# Reshaping a minibinder against a bacterial FMN reductase-like protein

The binder covers a surface where a stretch of loop runs between helices, presenting exposed backbone, hydrophobic side chains and several arginines. This surface belongs to the target, a bacterial NADPH-dependent FMN reductase-like domain-containing protein.

Target sequence: MNDTDSTSTSVVILSCSLNPTSRSHKLGVAAAAFLSARGVPVEVVDLADYNLPMCGGVESFDHPSVKALKAVIDRAAAILVAAPVYNYDLNAAAKNAMELTGASWKEKPVGFLCAAGGQASYMSPIGFANSLMFDFRCYIVPRFVYSTRDDFTEAGEPGPQITERVEQLVTTTLNLARALAWVREQPGT

Starting binder, 63 residues: SEVERLAELQRASLERLKRLGFPPEPLAQLYLDAAEGAAEQFPGNPEAERFIAEMRQRARELQ

This is the structural model for those sequences.
């Protein structure tokens, strides 16, 4: 696949909520807007549009939507996971996407944009981050965004304080991705 | 603790970049980013204060 070597999307935002009014999706859109304003290639992947099968064997991995998602993740220089927090963890759709796409995550920088519904749990991305590090040796971006309803305006848009944190996360994510690209281009790597 | 677990994941990522030969000044900035992020997310948390101090010290050692 010649085009993936020279034209890969720089950042993929994986929007994991299946709810059309998702607050985590709005954090992902804000991140994408910030990246676009800086001229950075960005792709928003909305799992609500993908009709992913439940991971359950060889047939699930052959599904066209899974192959399409793998291709998107394969070409990403960094991934931002925008996900709702359910039961002190990221939602089931996020976990399923990781299971289906597996090795495509290998050694990628990953950051988190989380939205909680009921009670704040600042550490909800840890289980997902732990799996990414142990299974795929991902680099965990050294910031994350955890938001609650109070971080959003009455119109449901990210407020100024959480928007600033999103922008800081994106900046750190780019710094990490550029560090990795630089290292990988050095002789002897 | 949960703060320590997140700290370990972030520390491990930065140490891998160091072992791969990433230049010290940009790496120092990533350590400072980790400190700033923890300060924002865990205000007043004593375990976070230890992590913040560690990240700042590692940044100073690289500069």
């Amino acid at each position: 696949m010649n085009d993936t070597d020279s034209t890969s999307t720089s950042v993929v935002i994986l929007s994991c909520s299946l709810n059309p009014t998702s607050r985590s999706h709005k954090l992902g859109v804000a991140a994408a807007a910030f990246l676009s304003a800086r001229g950075v290639p960005v792709e928003v992947v909305d799992l609500a549009d993908y009709n992913l099968p439940m991971c359950g064997g060889v047939e699930s991995f052959d599904h066209p939507s899974v192959k399409a998602l793998k291709a998107v993740i394969d070409r990403a220089a960094a991934i931002l996971v925008a996900a709702p927090v359910y039961n002190y963890d990221l939602n089931a759709a996020a976990k399923n996407a990781m299971e289906l796409t597996g090795a495509s995550w290998k050694e990628k920088p990953v950051g988190f944009l989380c939205a909680a519904g009921g009670q704040a749990s600042y550490m909800s991305p840890i289980g997902f981050a732990n799996s990414l590090m142990f299974d795929f040796r991902c680099y965990i971006v050294p910031r994350f965004v955890y938001s609650t309803r109070d971080d959003f305006t009455e119109a449901g848009e990210p407020g100024p304080q959480i928007t600033e944190r999103v922008e800081q996360l994106v900046t750190t994510t780019l710094n990490l991705a550029r560090a990795l690209a630089w290292v990988r281009e050095q002789p002897g790597t | 603790s949960e703060v320590e677990r997140l700290a370990e994941l972030q520390r491990a990522s930065l140490e891998r970049l160091k072992r791969l030969g990433f230049p010290p000044e940009p790496l120092a900035q990533l350590y400072l980013d980790a400190a700033e992020g923890a300060a924002e997310q865990f205000p007043g948390n004593p375990e976070a204060e230890r992590f913040i101090a560690e990240m700042r010290q590692r940044a100073r050692e690289l500069q």

The binder's first helix crosses target residues M123, I126 and M133 and meets the target loop spanning R137 to F144. The binder's connecting loop rests against the target's A179, W182 and V183, and its second helix returns past T172, R143 and F144. Throughout, residues numbered above 100 belong to the target and the rest to the binder.

All structures here, and all effects on binding, are computed rather than measured. Each design is made from the parent, the best design so far, and its changes carry forward only if it ranks better.

## 1. E2->M

With E2->M, predicted affinity is about the same. Glutamate and methionine both lie against target M123, which suggests that this contact does not depend on a charge.

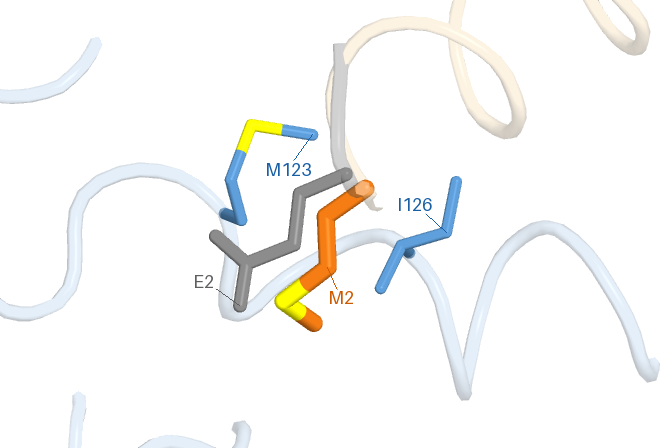
E2->M near target M123 and I126, with the old side chain gray, the new one orange and target residues blue. The close-ups each come from a single predicted structure, whose polar contacts are dashed; some don't hold up in repeat predictions, and the text doesn't count them.

## 2. L9->G

L9->G is predicted to diminish binding. Leucine reaches from the first helix to target A129, N130 and M133, whereas glycine only grazes M133. The hydrogen bond from binder S13 to the I140 backbone also disappears. Lost hydrophobic burial and a more flexible helix are both plausible causes.

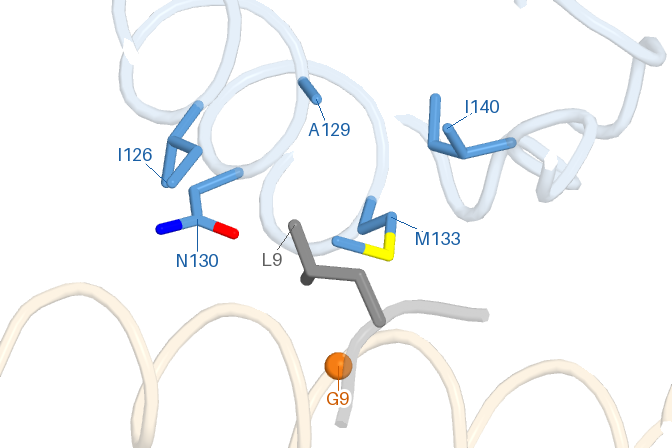
L9->G among target I126, A129, N130, M133 and I140.

## 3. A12->G

The design with A12->G ranks level with the parent. Alanine's methyl group touches target M133, and glycine makes no lasting contact. That small contact appears dispensable, although a new hydrogen bond from binder Q10 to the V141 backbone may compensate.

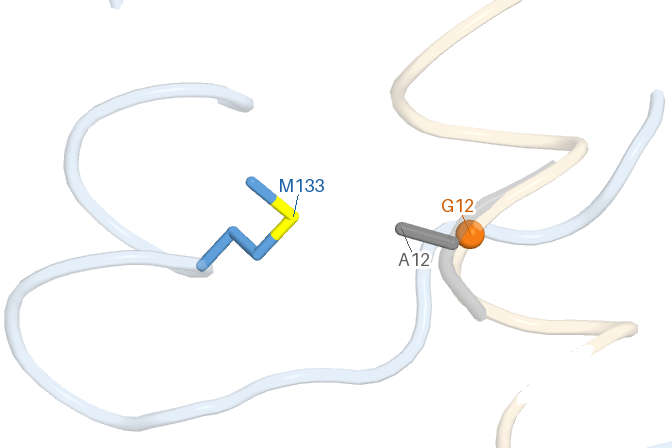
A12->G beside target M133.

## 4. R16->F and D33->H

Together, R16->F and D33->H rank far worse. Arginine hydrogen-bonds to the target's R137 backbone and to Y139, while phenylalanine merely leans on Y139. On the second helix, histidine preserves aspartate's hydrogen bond to T172. Losing arginine's bonds is a likely cost, but neither change is tested alone.

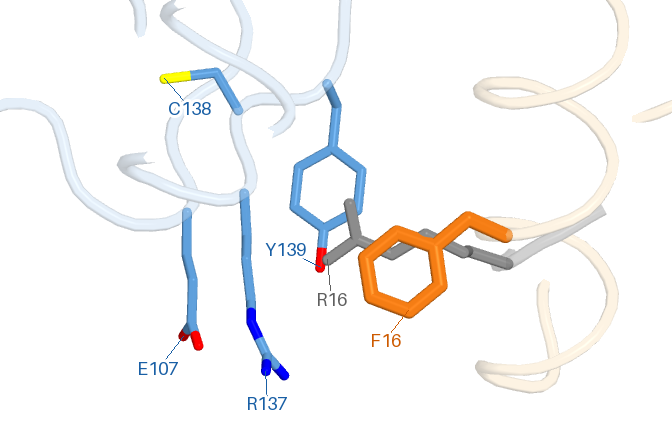
R16->F near target E107, R137, C138 and Y139.

## 5. Q41->N

Q41->N is predicted to boost binding, and this design becomes the parent. At the end of the second helix, the shorter amide keeps glutamine's contact with target F144 and its hydrogen bond to that residue's backbone. It also bonds to R165, while binder A34 settles against P142. The shorter reach may let the helix sit more snugly.

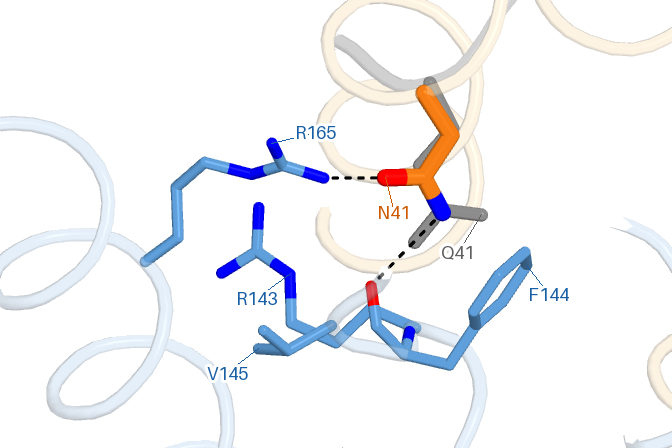
Q41->N beside target R143, F144, V145 and R165.

## 6. E2->Q and L17->R

Predicted affinity decreases sharply with E2->Q and L17->R. Glutamine retains the contact with M123. Leucine 17 occupies a hydrophobic patch formed by target Y139, L176 and L180, and arginine gives up L180 while gaining a hydrogen bond to the I140 backbone. Burying a charge probably costs more than that bond returns, though the pairing leaves this unproven.

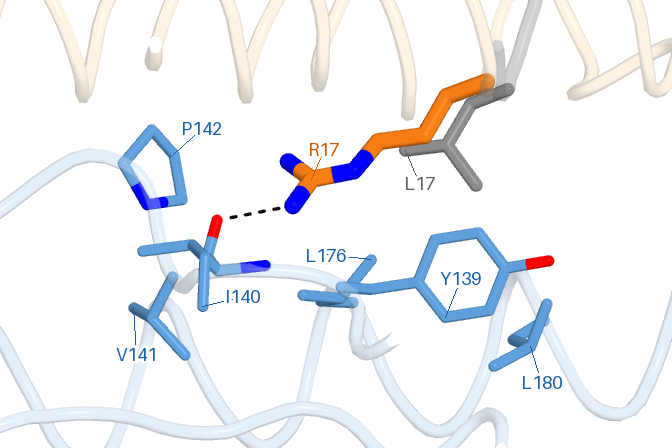
L17->R among target Y139, I140, L176 and L180.

## 7. A34->I

A34->I makes the design far less likely to bind, by the model. Both residues touch target P142, but binder L14 loses its own contact there, and binder R16 loses a salt bridge to E107. A bulky, branched side chain may not fit this space without shifting the helices.

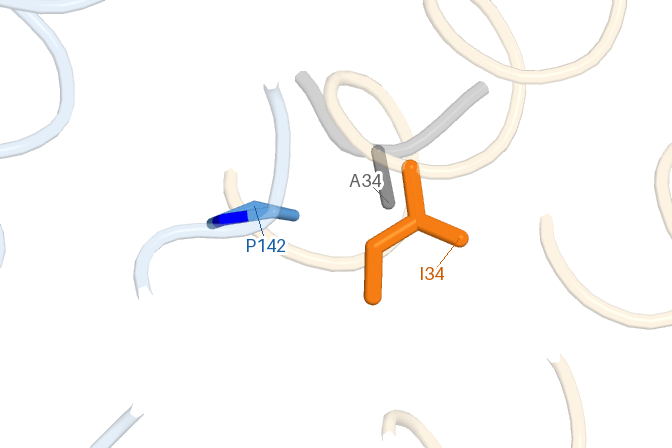
A34->I against target P142.

## 8. F22->W

F22->W is expected to hurt binding. From the connecting loop, tryptophan keeps phenylalanine's contacts with target A179 and V183 and adds R178 and W182. However, binder L30 leaves L176, and the salt bridge from R16 to E107 is lost. The larger ring may gain its local contacts at the expense of the overall fit.

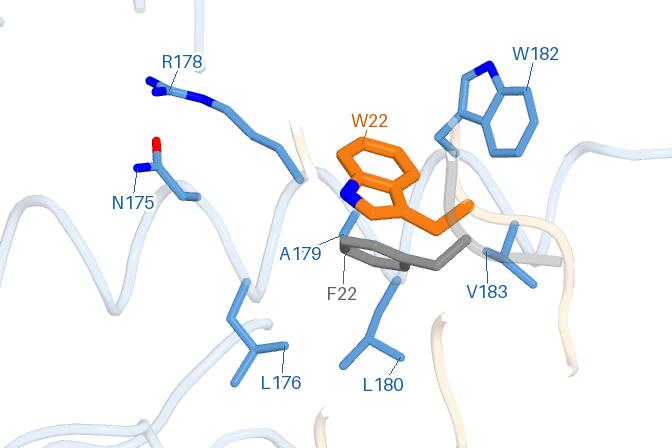
F22->W near target R178, A179, W182 and V183.

## 9. S13->N and E40->D

The pair S13->N and E40->D ranks better, and both join N41 in the new parent. Asparagine keeps serine's hydrogen bond to the I140 backbone and rests against I140 instead of Y139. Aspartate keeps the salt bridge to R143, while the one to R165 gives way to a hydrogen bond from the binder's backbone.

Nearby, binder R16 gains a bond to the C138 backbone, and L9 trades A129 and N130 for I140. Closer engagement of the target loop may explain the gain, which cannot be assigned to either change alone.

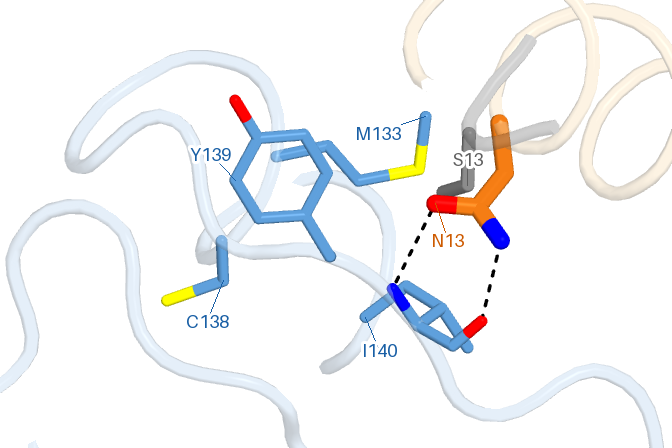
S13->N beside target M133, C138, Y139 and I140.

## 10. A12->G

On this parent, A12->G leaves predicted binding essentially unchanged. Alanine now only brushes target M133, so glycine has little contact to lose. Binder E2 also loses a hydrogen bond to S121, at no evident cost.

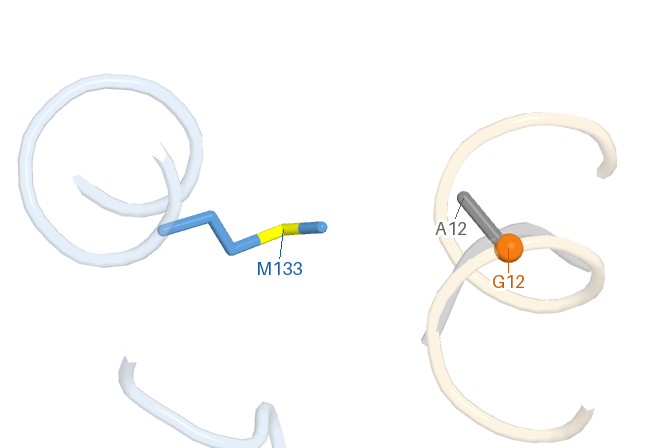
A12->G next to target M133.

## 11. E2->W and L17->W

Combining E2->W with L17->W neither raises nor lowers predicted affinity appreciably. W2 gives up the S121 hydrogen bond and spreads over target Y122, M123 and I126. W17 keeps Y139 and L176 and adds I140 and P142, but binder N13 loses its hold on I140. Added hydrophobic contact may offset the lost hydrogen bonds.

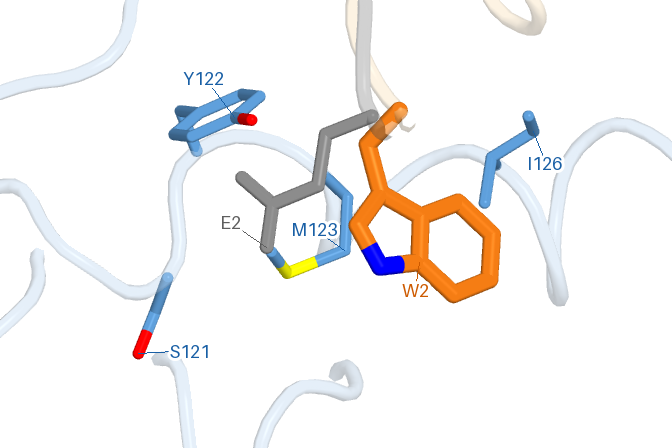
E2->W near target S121, Y122, M123 and I126.

## 12. P23->W

P23->W ranks worse than the parent. Tryptophan touches target W182, just as proline does, while binder P26 loses contact with A179 and L9 with I140. Proline's restricted backbone may help shape the connecting loop, a job that a larger ring cannot take over.

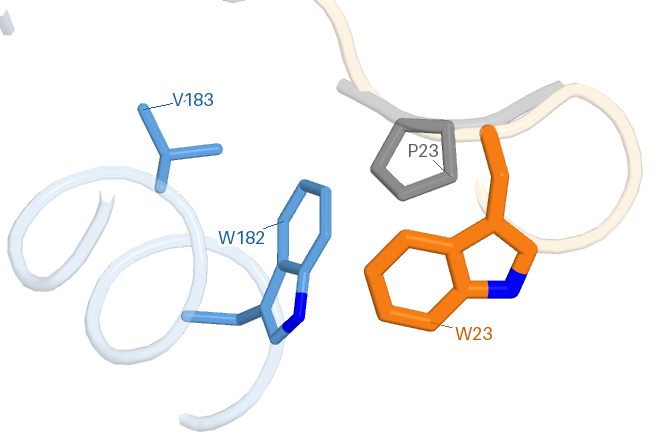
P23->W beside target W182 and V183.

## 13. R5->V and F22->Y

With R5->V and F22->Y, predicted affinity decreases. Position 5, on the first helix, switches from target M123 to I126. Tyrosine 22 keeps A179 and reaches W182, but abandons L176, L180 and V183. Its hydroxyl may suit that hydrophobic patch poorly, though valine, which favors helices less than arginine does, could also contribute.

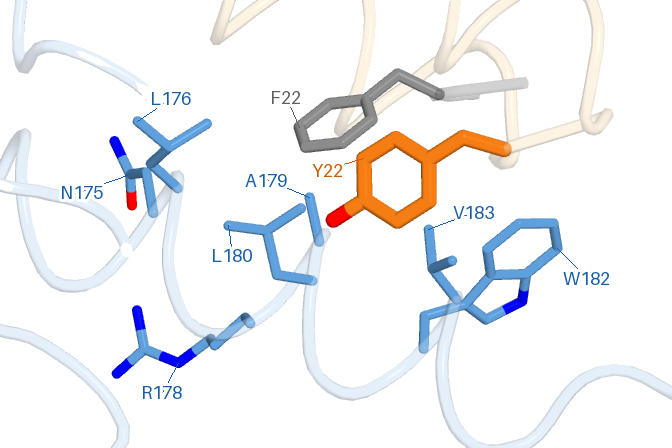
F22->Y among target L176, A179, L180, W182 and V183.

## 14. E2->M and L6->I

E2->M with L6->I ranks about the same as the parent. Methionine exchanges the S121 hydrogen bond for contact with Y122 and stays on M123. Isoleucine keeps I126 but loses leucine's contacts with Y122 and F144. This end of the first helix seems to tolerate some rearrangement.

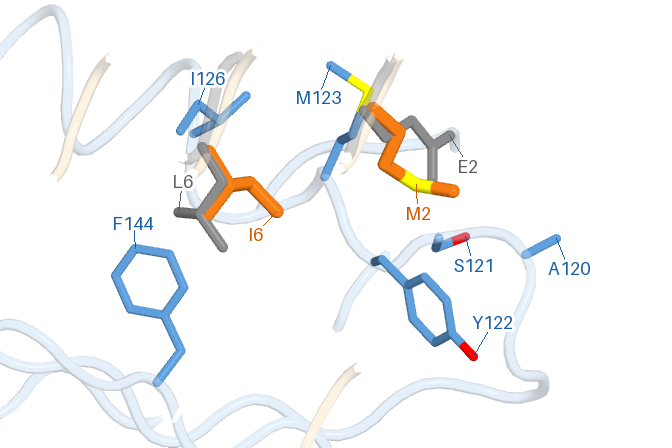
E2->M and L6->I near target S121, Y122, M123, I126 and F144.

## 15. G37->E and N41->L

Predicted binding holds steady with G37->E and N41->L. Glycine scarcely reaches target R143, whereas glutamate lies along it, forms a salt bridge with R165 and hydrogen-bonds to the F144 backbone. Leucine 41 surrenders asparagine's bond to that backbone and touches Y122, while binder D40 loses its links to R143 and R165. The polar contacts seem to be relocated with little net gain.

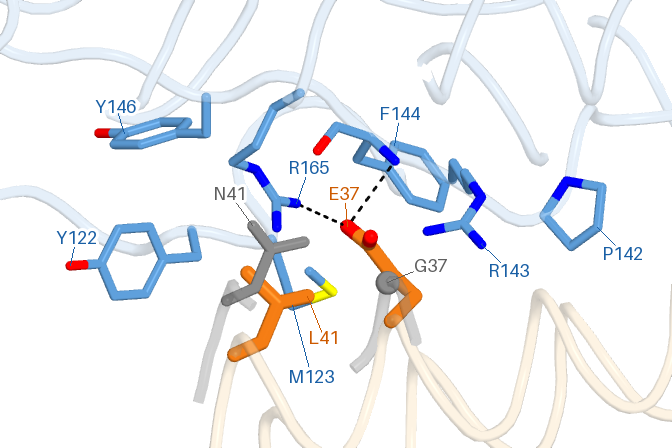
G37->E and N41->L near target Y122, R143, F144 and R165.

## 16. D33->H and G37->Q

The design carrying D33->H and G37->Q is less likely to bind, by the model. Histidine keeps the T172 hydrogen bond, and both new side chains touch P142 and R143, but glutamine makes no bond to F144. Farther away, binder L17, L20 and F22 lose contact with L176, Y139 and V183, respectively. Added bulk on the second helix may tilt the binder away from those residues.

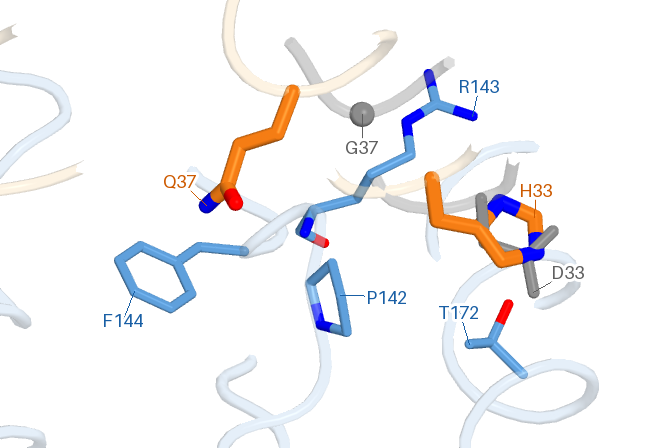
D33->H and G37->Q beside target P142, R143, F144 and T172.

## 17. F22->L and G37->N

Predicted affinity increases with F22->L and G37->N, and both are kept. Leucine retains target A179 and V183 while releasing L176 and L180. Asparagine lies against R143, which glycine hardly reaches, and hydrogen-bonds to the F144 backbone. Binder D33 gains a salt bridge to R143 as D40 loses its own, and the P26 backbone bonds to N175. The new polar contacts are a plausible explanation, but a smaller residue at 22 may also ease the fit.

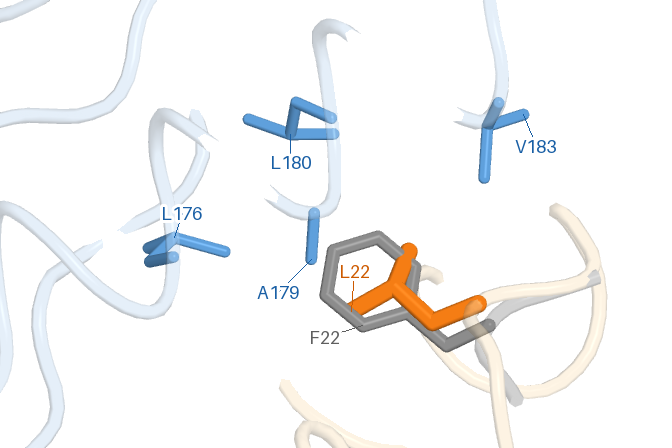
F22->L against target L176, A179, L180 and V183.

## The final design

Design 17 is the best overall and ranks far better than the start. It carries S13->N, F22->L, G37->N, E40->D and Q41->N.

Final sequence: SEVERLAELQRANLERLKRLGLPPEPLAQLYLDAAENAADNFPGNPEAERFIAEMRQRARELQ

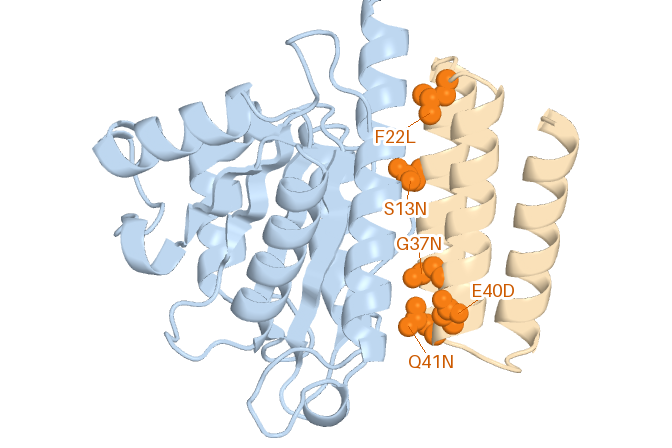
The final complex, with the target pale blue, the binder pale orange and side chains that differ from the start as orange spheres.

## What this target wants from a binder

The predictions favor polar side chains that meet the exposed backbone of the target loop: binder R16 at R137 and C138, N13 at I140, and N37 at F144. Short side chains recur among the retained changes, although only Q41->N is shown to help on its own, and in the final model N41 rests on Y122 while N37 supplies the F144 bond. Acidic residues on the second helix complement the target's arginines, with D33 and E36 pairing with R143 and the D40 backbone meeting R165.

Around these bonds, the predictions favor well-fitted hydrophobic residues: L9 against I126, M133 and I140, L17 against Y139 and L176, and L22 against A179 and V183. They also favor keeping a small alanine at 34, opposite P142, and proline at 23, beside W182. Positions 2 and 12 appear more permissive.

The changes to avoid, by the model, are glycine at 9, isoleucine at 34, and tryptophan at 22 or 23. Phenylalanine at 16, arginine at 17, tyrosine at 22, histidine at 33 and glutamine at 37 are also suspect, though each appears only alongside another change. A larger side chain often touches more of this surface without improving predicted binding, so it should be judged together with the contacts that the rest of the binder gives up.